Mutations in a minibinder against an ACT domain-containing protein

The target was an ACT domain-containing protein from Nitrospirota.

Target sequence: MDITRATYFLIATEDRPGQLARFSKAMSEHEINLAGVWSFGTGRGNAEIIAIPRDPHAFKKVAREAGWSIREGSCFHLTGEDRAGALADTLDRIAQEGINLHAVDAMGFEERYSAYVWCDENDVEKLRKVLKGW

Starting binder sequence: SNKRYGFKLDPNARLLILLSDGSTVRKTKVEKLEFTEDGKTLYATYLDKKGKERTVAVAAASIVSLGAHP

Computed backbone of the complex, before any changes:
């Protein structure tokens, strides 16, 4: 299992047309590229964009200049063999250590799984140690 | 203007878009995501099995959720 720690930014937006396009235009104008991006509604007219930039410092400067409402944190990217129970075994071990995952986004492709896992910021160092002990 | 605005993704990015009709768009080896200037169309550029660039177009208003990552 391969593990990479990444810095993510969560951008709170209105759930209305054009928000992801406005984000994409800002990325283009400042030549910001991303390892990952997610966009989804959160109800009550609200939405979120989650971005994992290759250069967190450059992204943060752009976001600050644009006046975006952002939160910053750490997440982990996990990759490994997509064999029966492999990701489930990892998730069970995380739970045994008392770490509550806020979100998991996982996909399988060509006998490999890829997953992003988010936890409380207070648990990031504990999660890192649990994952690296593998 | 046919100018498009967007960003590049890390190598081997996978794309999943959930559409308002309940269907999905799924692509692998996605290289970039771009919007038209009016923000109405999303283009995803990806490599096919032979390494040739292909493009899929998605109406922005139909997107319920989107995720792209390696």
């Amino acid at each position: 299992m391969d593990i990479t720690r990444a810095t993510y930014f969560l951008i709170a937006t209105e759930d209305r047309p054009g928000q992801l396009a406005r984000f994409s235009k800002a990325m283009s104008e400042h030549e910001i590229n991303l390892a990952g991006v997610w966009s989804f509604g959160t109800g009550r007219g609200n939405a979120e964009i989650i971005a994992i930039p290759r250069d967190p410092h450059a992204f943060k400067k752009v976001a600050r200049e644009a006046g975006w409402s952002i939160r910053e944190g750490s997440c982990f990217h996990l990759t490994g063999e997509d064999r029966a129970g492999a990701l489930a075994d990892t998730l069970d071990r995380i739970a045994q250590e008392g770490i509550n995952l806020h979100a998991v986004d996982a996909m399988g492709f060509e006998e490999r799984y890829s997953a992003y896992v988010w936890c409380d910021e207070n648990d990031v160092e504990k999660l890192r140690k649990v994952l690296k002990g593998w | 203007s046919n100018k498009r605005y967007g960003f590049k993704l890390d190598p081997n990015a996978r794309l999943l878009i959930l559409l308002s009709d309940g269907s999905t768009v799924r692509k692998t080896k996605v290289e970039k995501l771009e919007f038209t200037e009016d923000g109405k169309t999303l283009y995803a550029t990806y490599l096919d099995k032979k390494g040739k660039e292909r493009t899929v177009a998605v109406a922005a208003a139909s997107i319920v959720s989107l995720g792209a990552h390696p």

All structures and binding changes were computed rather than measured, and reflect how a predictive model judged each variant's interface.

Step 1. The form of the binder with glutamine in place of Phe7 was predicted to grip the target far less tightly than the starting design. From the binder's first strand, the phenyl ring had packed against the target's Phe23, Ser24, Met27, Leu34 and Val37, a largely nonpolar patch where helix meets strand. The variant could not be placed reliably on the target, probably because a polar amide was a poor substitute for the ring. The starting design remained the parent sequence.

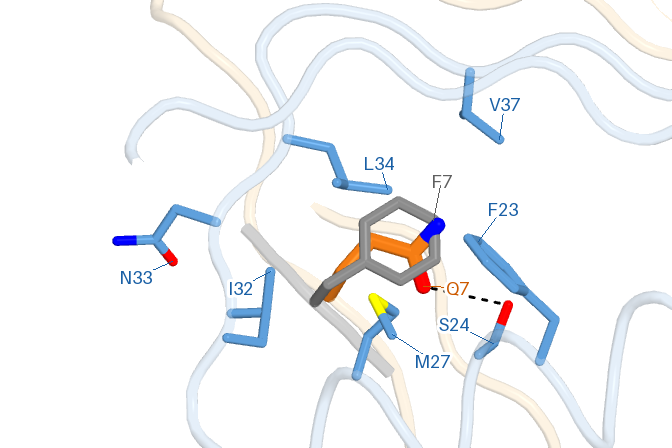
Glutamine in place of binder Phe7, with the old side chain in gray, the new one in orange and target residues, including Phe23, Met27, Leu34 and Val37, in blue. Each close-up shows one of several predicted models, with close polar atoms joined by dashes; only those that persist from model to model count as bonds in the text.

Step 2. The variant with tryptophan in place of Ala68 was expected to bind far less strongly. Ala68, in the binder's seventh strand, had made a backbone hydrogen bond with target Val37. No dependable binding mode emerged after the mutation, suggesting that a bulky indole did not fit where the main chains ran so close together. The mutation was dropped.

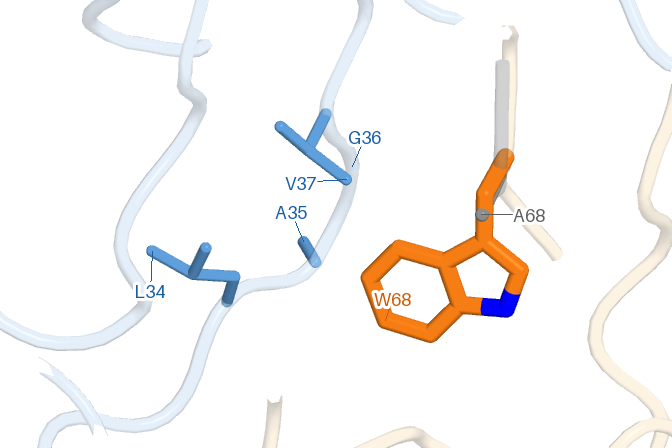
Tryptophan in place of binder Ala68, beside target Leu34, Ala35, Gly36 and Val37.

Step 3. For binding to the target, leucine in place of Lys8, arginine in place of Phe35 and serine in place of Ala68 were together predicted to be highly detrimental. Lys8 had lain against target Asn33 and bonded through its backbone to that residue and Leu34. Phe35, in the binder's fourth strand, had covered Leu20, Ala21 and Ser24 of the target helix. A charge on that patch may have been costly, as may a hydroxyl beside target Val37, but the modelled complex was too uncertain to assign blame. None of the mutations was kept.

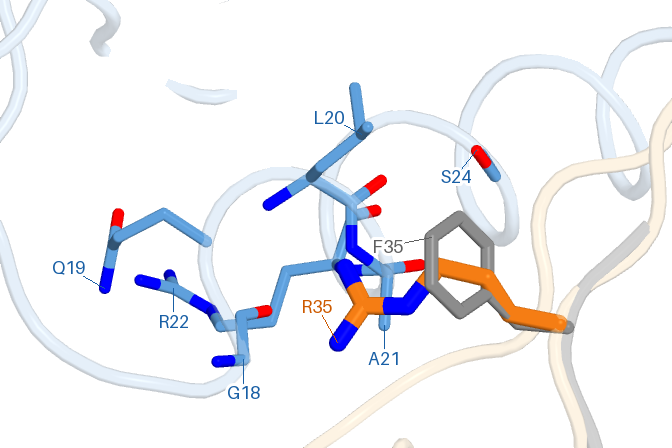
Arginine in place of binder Phe35, overlaid on the earlier design's pose near target Leu20, Ala21, Arg22 and Ser24.

Step 4. With leucine in place of Arg14 and alanine in place of Gly67, the modelled interaction gained strength over that of the parent sequence. Arg14, in the second strand, had rested on target Met107 and Phe109 and hydrogen-bonded to Ser114. Leucine gave up the bond but kept the packing, which plausibly suited an uncharged, nonpolar side chain. In the seventh strand, Gly67 had only grazed target Val37 and Trp38, whereas alanine, with its added methyl group, packed against Trp38. Either mutation could have supplied the gain, and both entered the parent sequence.

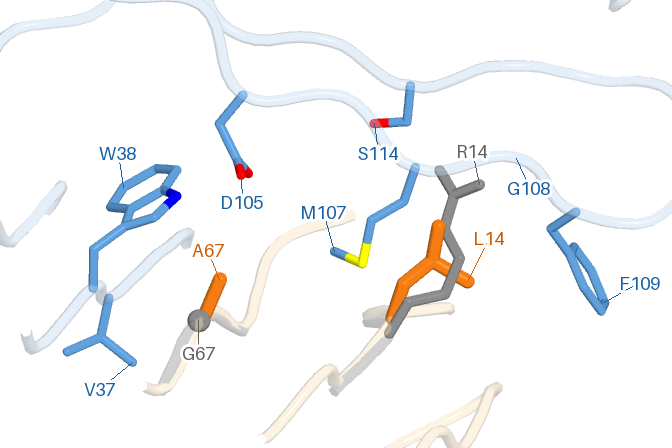
Leucine in place of binder Arg14 and alanine in place of Gly67, with target Trp38, Met107, Phe109 and Ser114.

Step 5. The form with serine in place of Gly6, histidine in place of Lys8 and asparagine in place of Leu66 was computed to hold the target much less tightly. The original residues had made backbone hydrogen bonds with target Ser28, Leu34 and Ser39, respectively. Such bonds need no particular side chain, but they do depend on local conformation, which the mutations may have disturbed. The variant had no well-defined position on the target and was discarded.

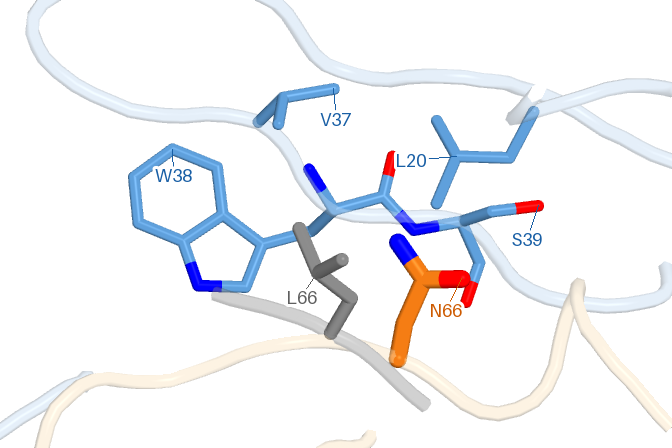
Asparagine in place of binder Leu66, near target Leu20, Val37, Trp38 and Ser39.

Step 6. The variant with proline in place of Leu9, leucine in place of Phe35 and glutamine in place of Gly39 was predicted to bind much less strongly. Leu35 still met target Leu20 and Ala21 but no longer Ser24, while Gln39 reached from its loop to target Gly18 and Ala21, and binder Leu16 met target Met107. In the first strand, however, Phe7 lost its packing against target Phe23 and Ser24, and Lys8 against target Asn33. Proline, which restricts the backbone, may have displaced that strand from the adjoining loop, although its effect was not isolated. The parent sequence was retained.

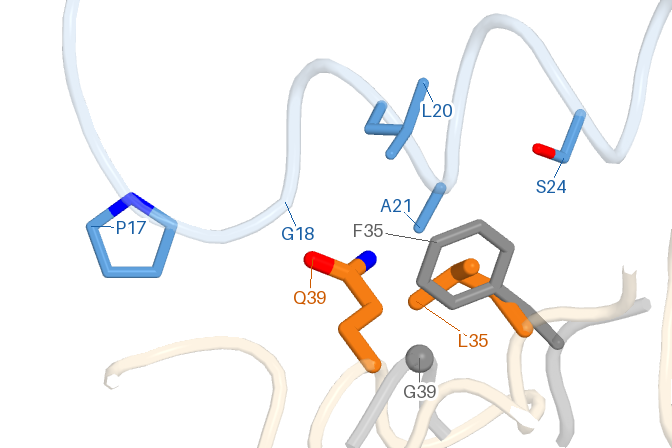
Leucine in place of binder Phe35 and glutamine in place of Gly39, with target Gly18, Leu20, Ala21 and Ser24.

Step 7. Glycine in place of Phe7, together with methionine in place of Phe35, was severely detrimental to predicted binding. Methionine preserved the contacts with target Leu20, Ala21 and Ser24, but Gly7 made no lasting contact, so the missing ring at position 7 was the likelier cause. Its neighbours loosened too, Gly6 losing its backbone pairing with target Ser28 and Lys8 its hold on target Asn33. A new salt bridge between binder Glu37 and target Lys25 did not compensate, and the pair was dropped.

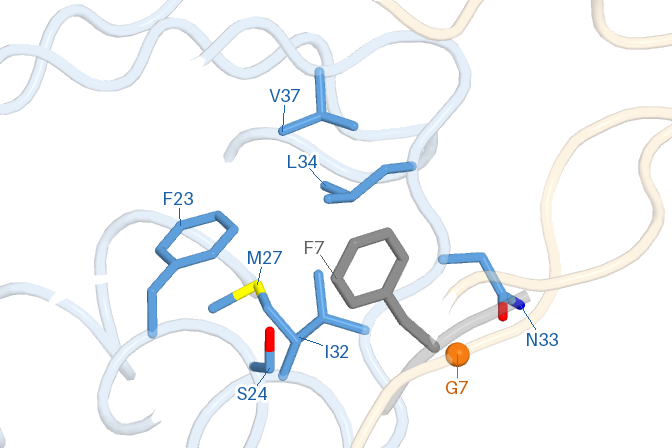
Glycine in place of binder Phe7, facing target Phe23, Ser24, Met27, Leu34 and Val37.

Step 8. With aspartate in place of Leu15, the computed interaction lost a great deal of strength against the parent sequence. This second-strand leucine had only brushed target Met107, and aspartate found no regular partner. Elsewhere, Lys8 lost its hydrogen bond to target Asn33, and His69 its packing against target Ser114. Leucine's own contact hardly explained so large an effect, and the charge may instead have unsettled the binder's fold. Leu15 was kept.

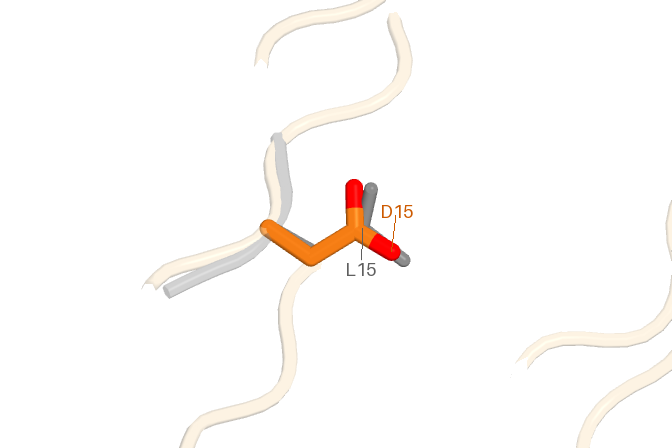
Aspartate in place of binder Leu15, with no target residue near enough to be drawn.

Step 9. The form with aspartate in place of Leu9 and tryptophan in place of Phe35 was expected to grip the target far less tightly. Leu9 had lightly touched target Leu34, Ala35 and Val37, a nonpolar setting unlikely to favor a carboxylate, and tryptophan may have crowded the target helix around Ala21. With no trustworthy arrangement of the complex, these explanations could not be separated. Neither mutation was carried forward.

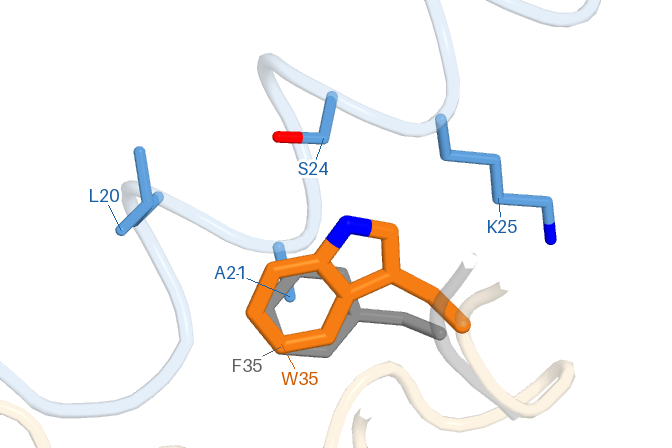
Tryptophan in place of binder Phe35, beside target Leu20, Ala21, Ser24 and Lys25.

Step 10. The variant with glutamate in place of Lys8 and isoleucine in place of Leu66 was predicted to bind less strongly. Glu8 kept the contacts with target Asn33 and Leu34, while Ile66 kept the backbone bond to target Ser39 and added packing against target Leu20. The contacts therefore did not explain the decline. The parent sequence stayed as it was.

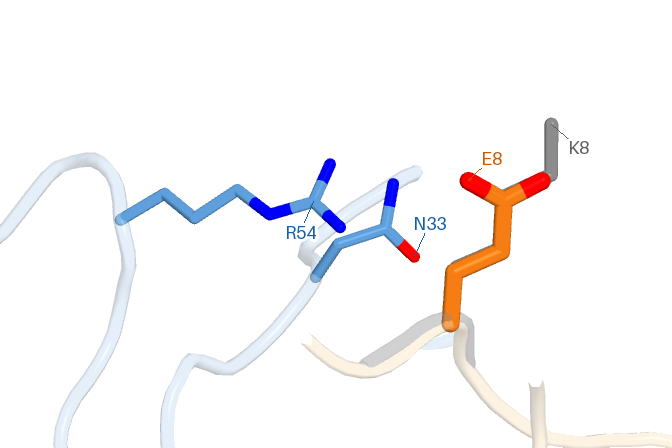
Glutamate in place of binder Lys8, with target Asn33 and Arg54.

Step 11. For modelled binding, the combination of valine in place of Phe7, isoleucine in place of Leu33 and asparagine in place of Ser65 was strongly detrimental. Ile33 skimmed target Val37 and Asn65 lay against target Phe40, much as their predecessors had. Val7, however, fell short of target Phe23 and Val37. Nearby, Tyr5 lost its packing and Gly6 its backbone pairing with target Ser28, and Lys8 lost its bond to target Asn33. This suggested that valine was too small to seat the first strand, and the set was not kept.

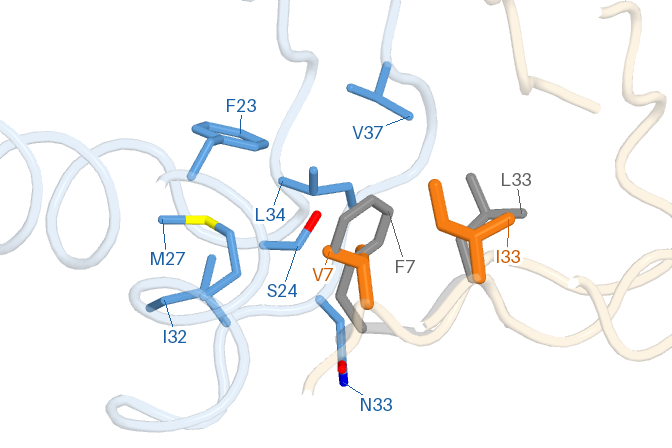
Valine in place of binder Phe7 and isoleucine in place of Leu33, with target Phe23, Met27, Leu34 and Val37.

Step 12. The interaction made with asparagine in place of Pro70 was predicted to gain strength over that of the parent sequence. At the binder's C terminus, proline had packed against target His77 and made backbone hydrogen bonds to that residue and target Ser114. Asparagine retained only the bond to His77, so no new contact accounted for the gain, though a more flexible terminus may have helped. Asn70 joined the parent sequence.

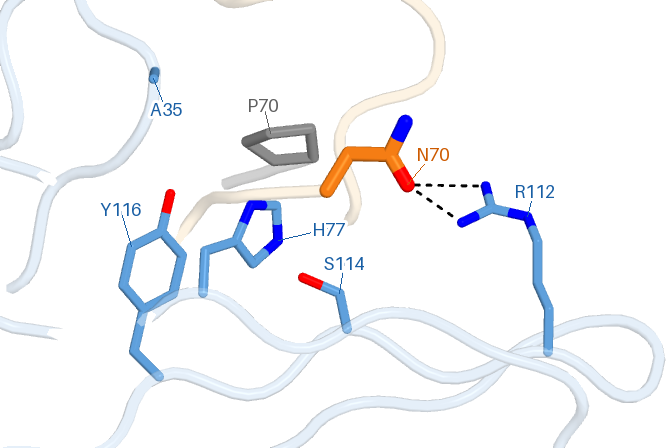
Asparagine in place of binder Pro70, near target His77, Arg112, Ser114 and Tyr116.

Step 13. The form with alanine in place of Ser62 was computed to grip the target about as tightly as the parent sequence. Neither residue at this loop position made consistent contact with the target, so the hydroxyl apparently contributed little to recognition. Ser62 was retained.

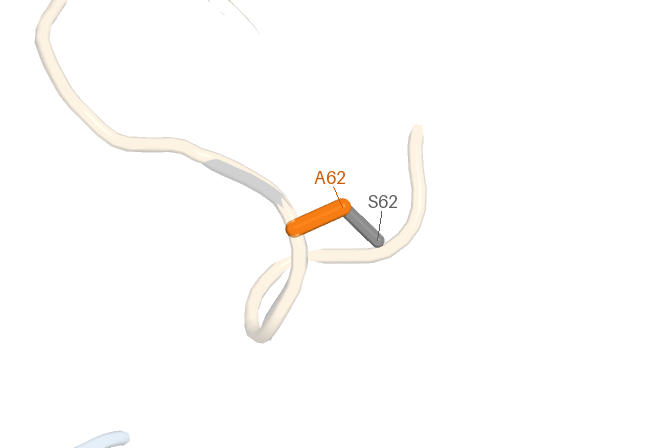
Alanine in place of binder Ser62, with no target residue close enough to appear.

Step 14. The variant with threonine in place of Tyr5 and isoleucine in place of Phe7 was expected to bind far less strongly. Tyr5 had spanned target Lys25 and Ser28, whereas threonine reached only Lys25. Ile7 covered much of the nonpolar patch but missed target Val37, and Lys8 came away from target Asn33. Smaller, branched side chains seemed unable to replace the first strand's aromatic rings, although the share of each mutation was unknown. Both were discarded.

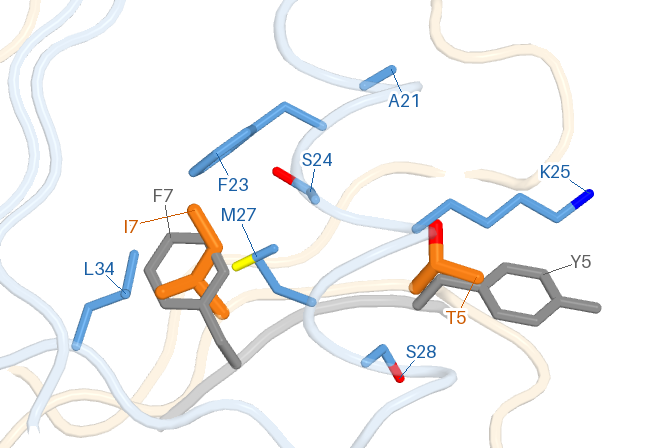
Isoleucine in place of binder Phe7 and threonine in place of Tyr5, with target Phe23, Lys25, Met27, Ser28 and Leu34.

Step 15. For binding to the target, valine in place of Ile17 was predicted to be roughly neutral. This second-strand position had no persistent target contact before or after the conservative mutation. Elsewhere, the backbone of Asn70 gained a hydrogen bond to target Ser114, while that of Gly6 lost a bond to target Ser28. The parent sequence kept Ile17.

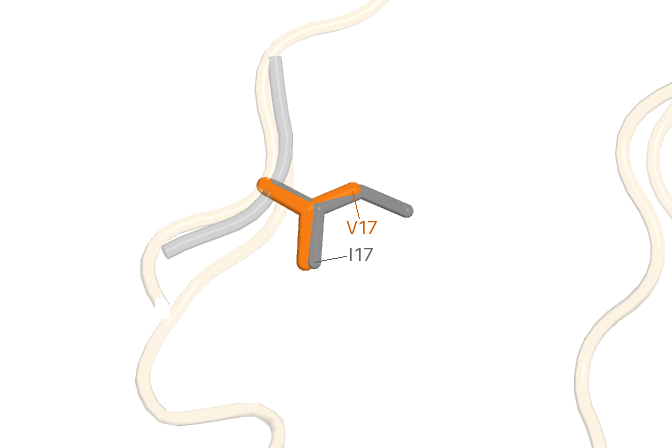
Valine in place of binder Ile17, with no target residue within drawing range.

Step 16. With arginine in place of Lys29, the modelled interaction kept about the strength of the parent sequence. The mutation preserved the positive charge at a loop position where neither side chain steadily engaged the target, which probably explained the lack of effect. It was not carried forward.

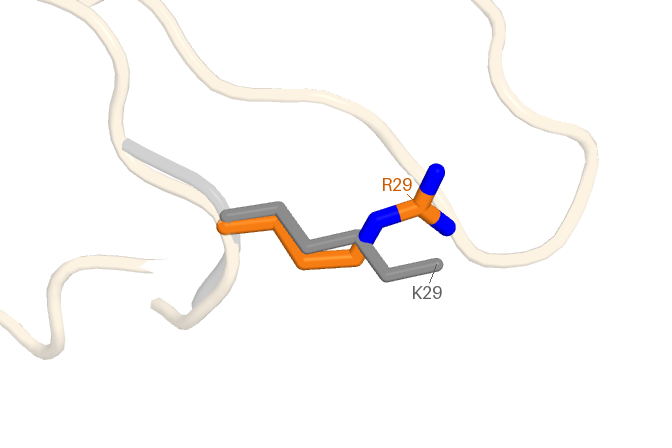
Arginine in place of binder Lys29, with no target residue near enough to be shown.

Step 17. The form with asparagine in place of Gly6, tyrosine in place of Arg26 and serine in place of Leu66 was predicted to hold the target far less tightly. Arg26, in the third strand, had hydrogen-bonded to the backbone of target Gly108, and Gly6 and Leu66 had paired with target Ser28 and Ser39. As in step 5, a side chain at position 6 and a polar residue at position 66 coincided with an ill-defined complex, though the loss of arginine could also have mattered. The parent sequence was unchanged.

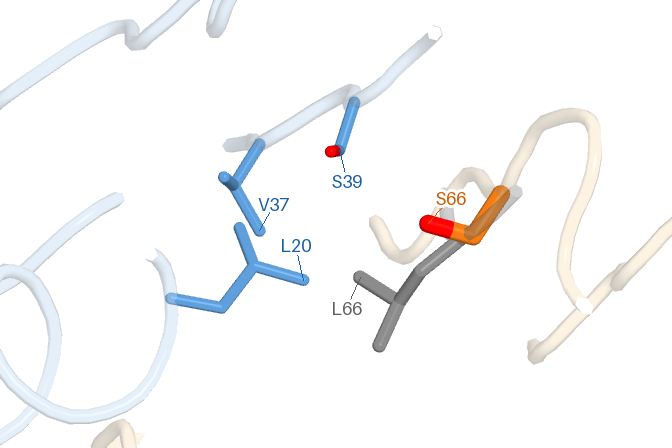
Serine in place of binder Leu66, near target Leu20, Val37 and Ser39.

Step 18. The variant with lysine in place of Ser20, leucine in place of Phe35 and proline in place of Ala57 was expected to bind more strongly. Leu35 covered target Leu20, Ala21 and Ser24 as the ring had, so an aliphatic side chain appeared sufficient there, and the loss in step 6 probably owed more to the accompanying mutations. Binder Lys20, in a loop, and Pro57, in the sixth strand, made no sustained target contact. Binder Glu37 gained a salt bridge with target Lys25, while Gly6 lost a hydrogen bond to target Ser28 but kept its backbone pairing. No single mutation could be credited, and all three entered the parent sequence.

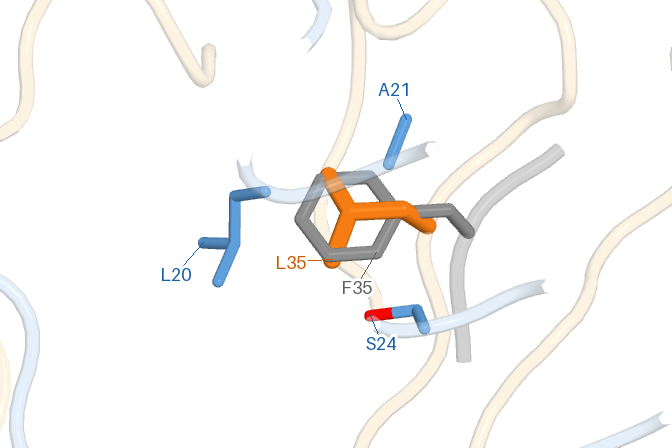
Leucine in place of binder Phe35, against target Leu20, Ala21 and Ser24.

Step 19. Phenylalanine in place of Leu35, combined with serine in place of Leu66, was highly detrimental to computed binding. Leu35 had lain on the target helix and Leu66 had paired with target Ser39, but the variant could not be positioned with any certainty. Since Phe35 had been accommodated in earlier parent sequences, serine was the likelier cause, perhaps because a nonpolar side chain helped hold the seventh strand in place. Neither mutation was kept.

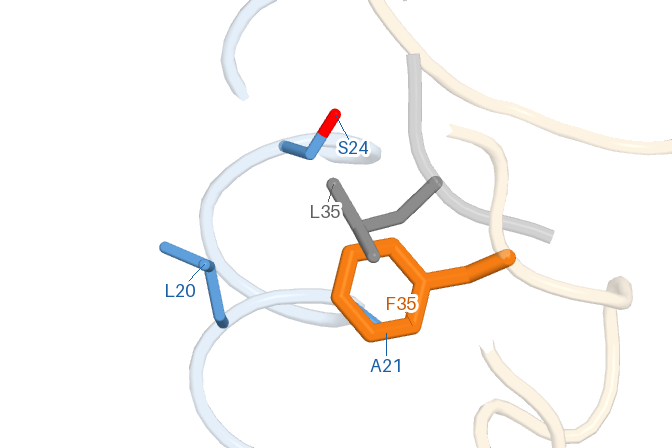
Phenylalanine in place of binder Leu35, against target Leu20, Ala21 and Ser24.

The best design was that of step 18, which was predicted to bind far more strongly than the starting design, through a confidently modelled interface. It carried Leu14 and Ala67 from step 4, Asn70 from step 12, and Lys20, Leu35 and Pro57 from step 18.

Final binder sequence: SNKRYGFKLDPNALLLILLKDGSTVRKTKVEKLELTEDGKTLYATYLDKKGKERTVPVAAASIVSLAAHN

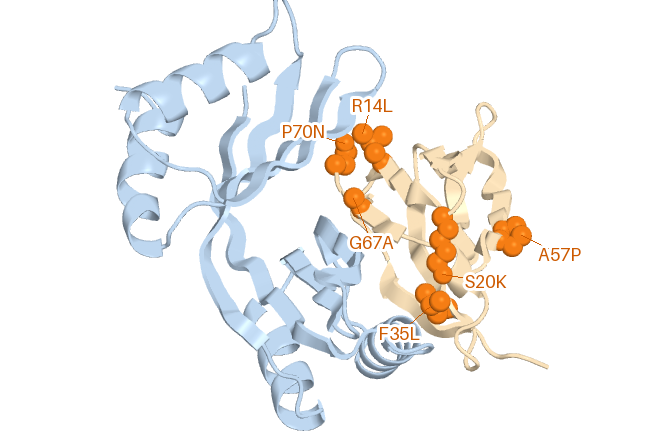
The whole final complex, with the target in pale blue, the binder in pale orange and the side chains that differ from the starting design as orange spheres.

The predictions favored a binder that paired its backbone with the target's and surrounded that pairing with nonpolar packing. Binder Gly6 bonded to target Ser28, Lys8 and Asp10 to target Leu34, and Leu66 and Ala68 to target Ser39 and Val37. The clearest side-chain preference was for phenylalanine at position 7, between the target's helix and strand. Position 35 accepted leucine or phenylalanine against the helix, and leucine at 14 and alanine at 67 were favored as a pair, facing target Met107, Phe109 and Trp38. Asparagine was preferred to proline at position 70. Binder His69 lay among target Trp38, Met107 and Tyr116 and bonded to Asp105 and Ser114, while binder Asp10 and Glu37 formed salt bridges with target Arg54 and Lys25, although these binder residues were never varied.

The predictions disfavored a polar residue at binder position 7, a bulky ring at 68 and a negative charge at 15. Combined mutations argued less directly against smaller residues at 5 and 7, any replacement of Gly6, proline or aspartate at 9, arginine or tryptophan at 35, and polar residues at 66. Leu9, Leu15 and Leu66 thus appeared best left nonpolar, even though their side chains made little contact with the target.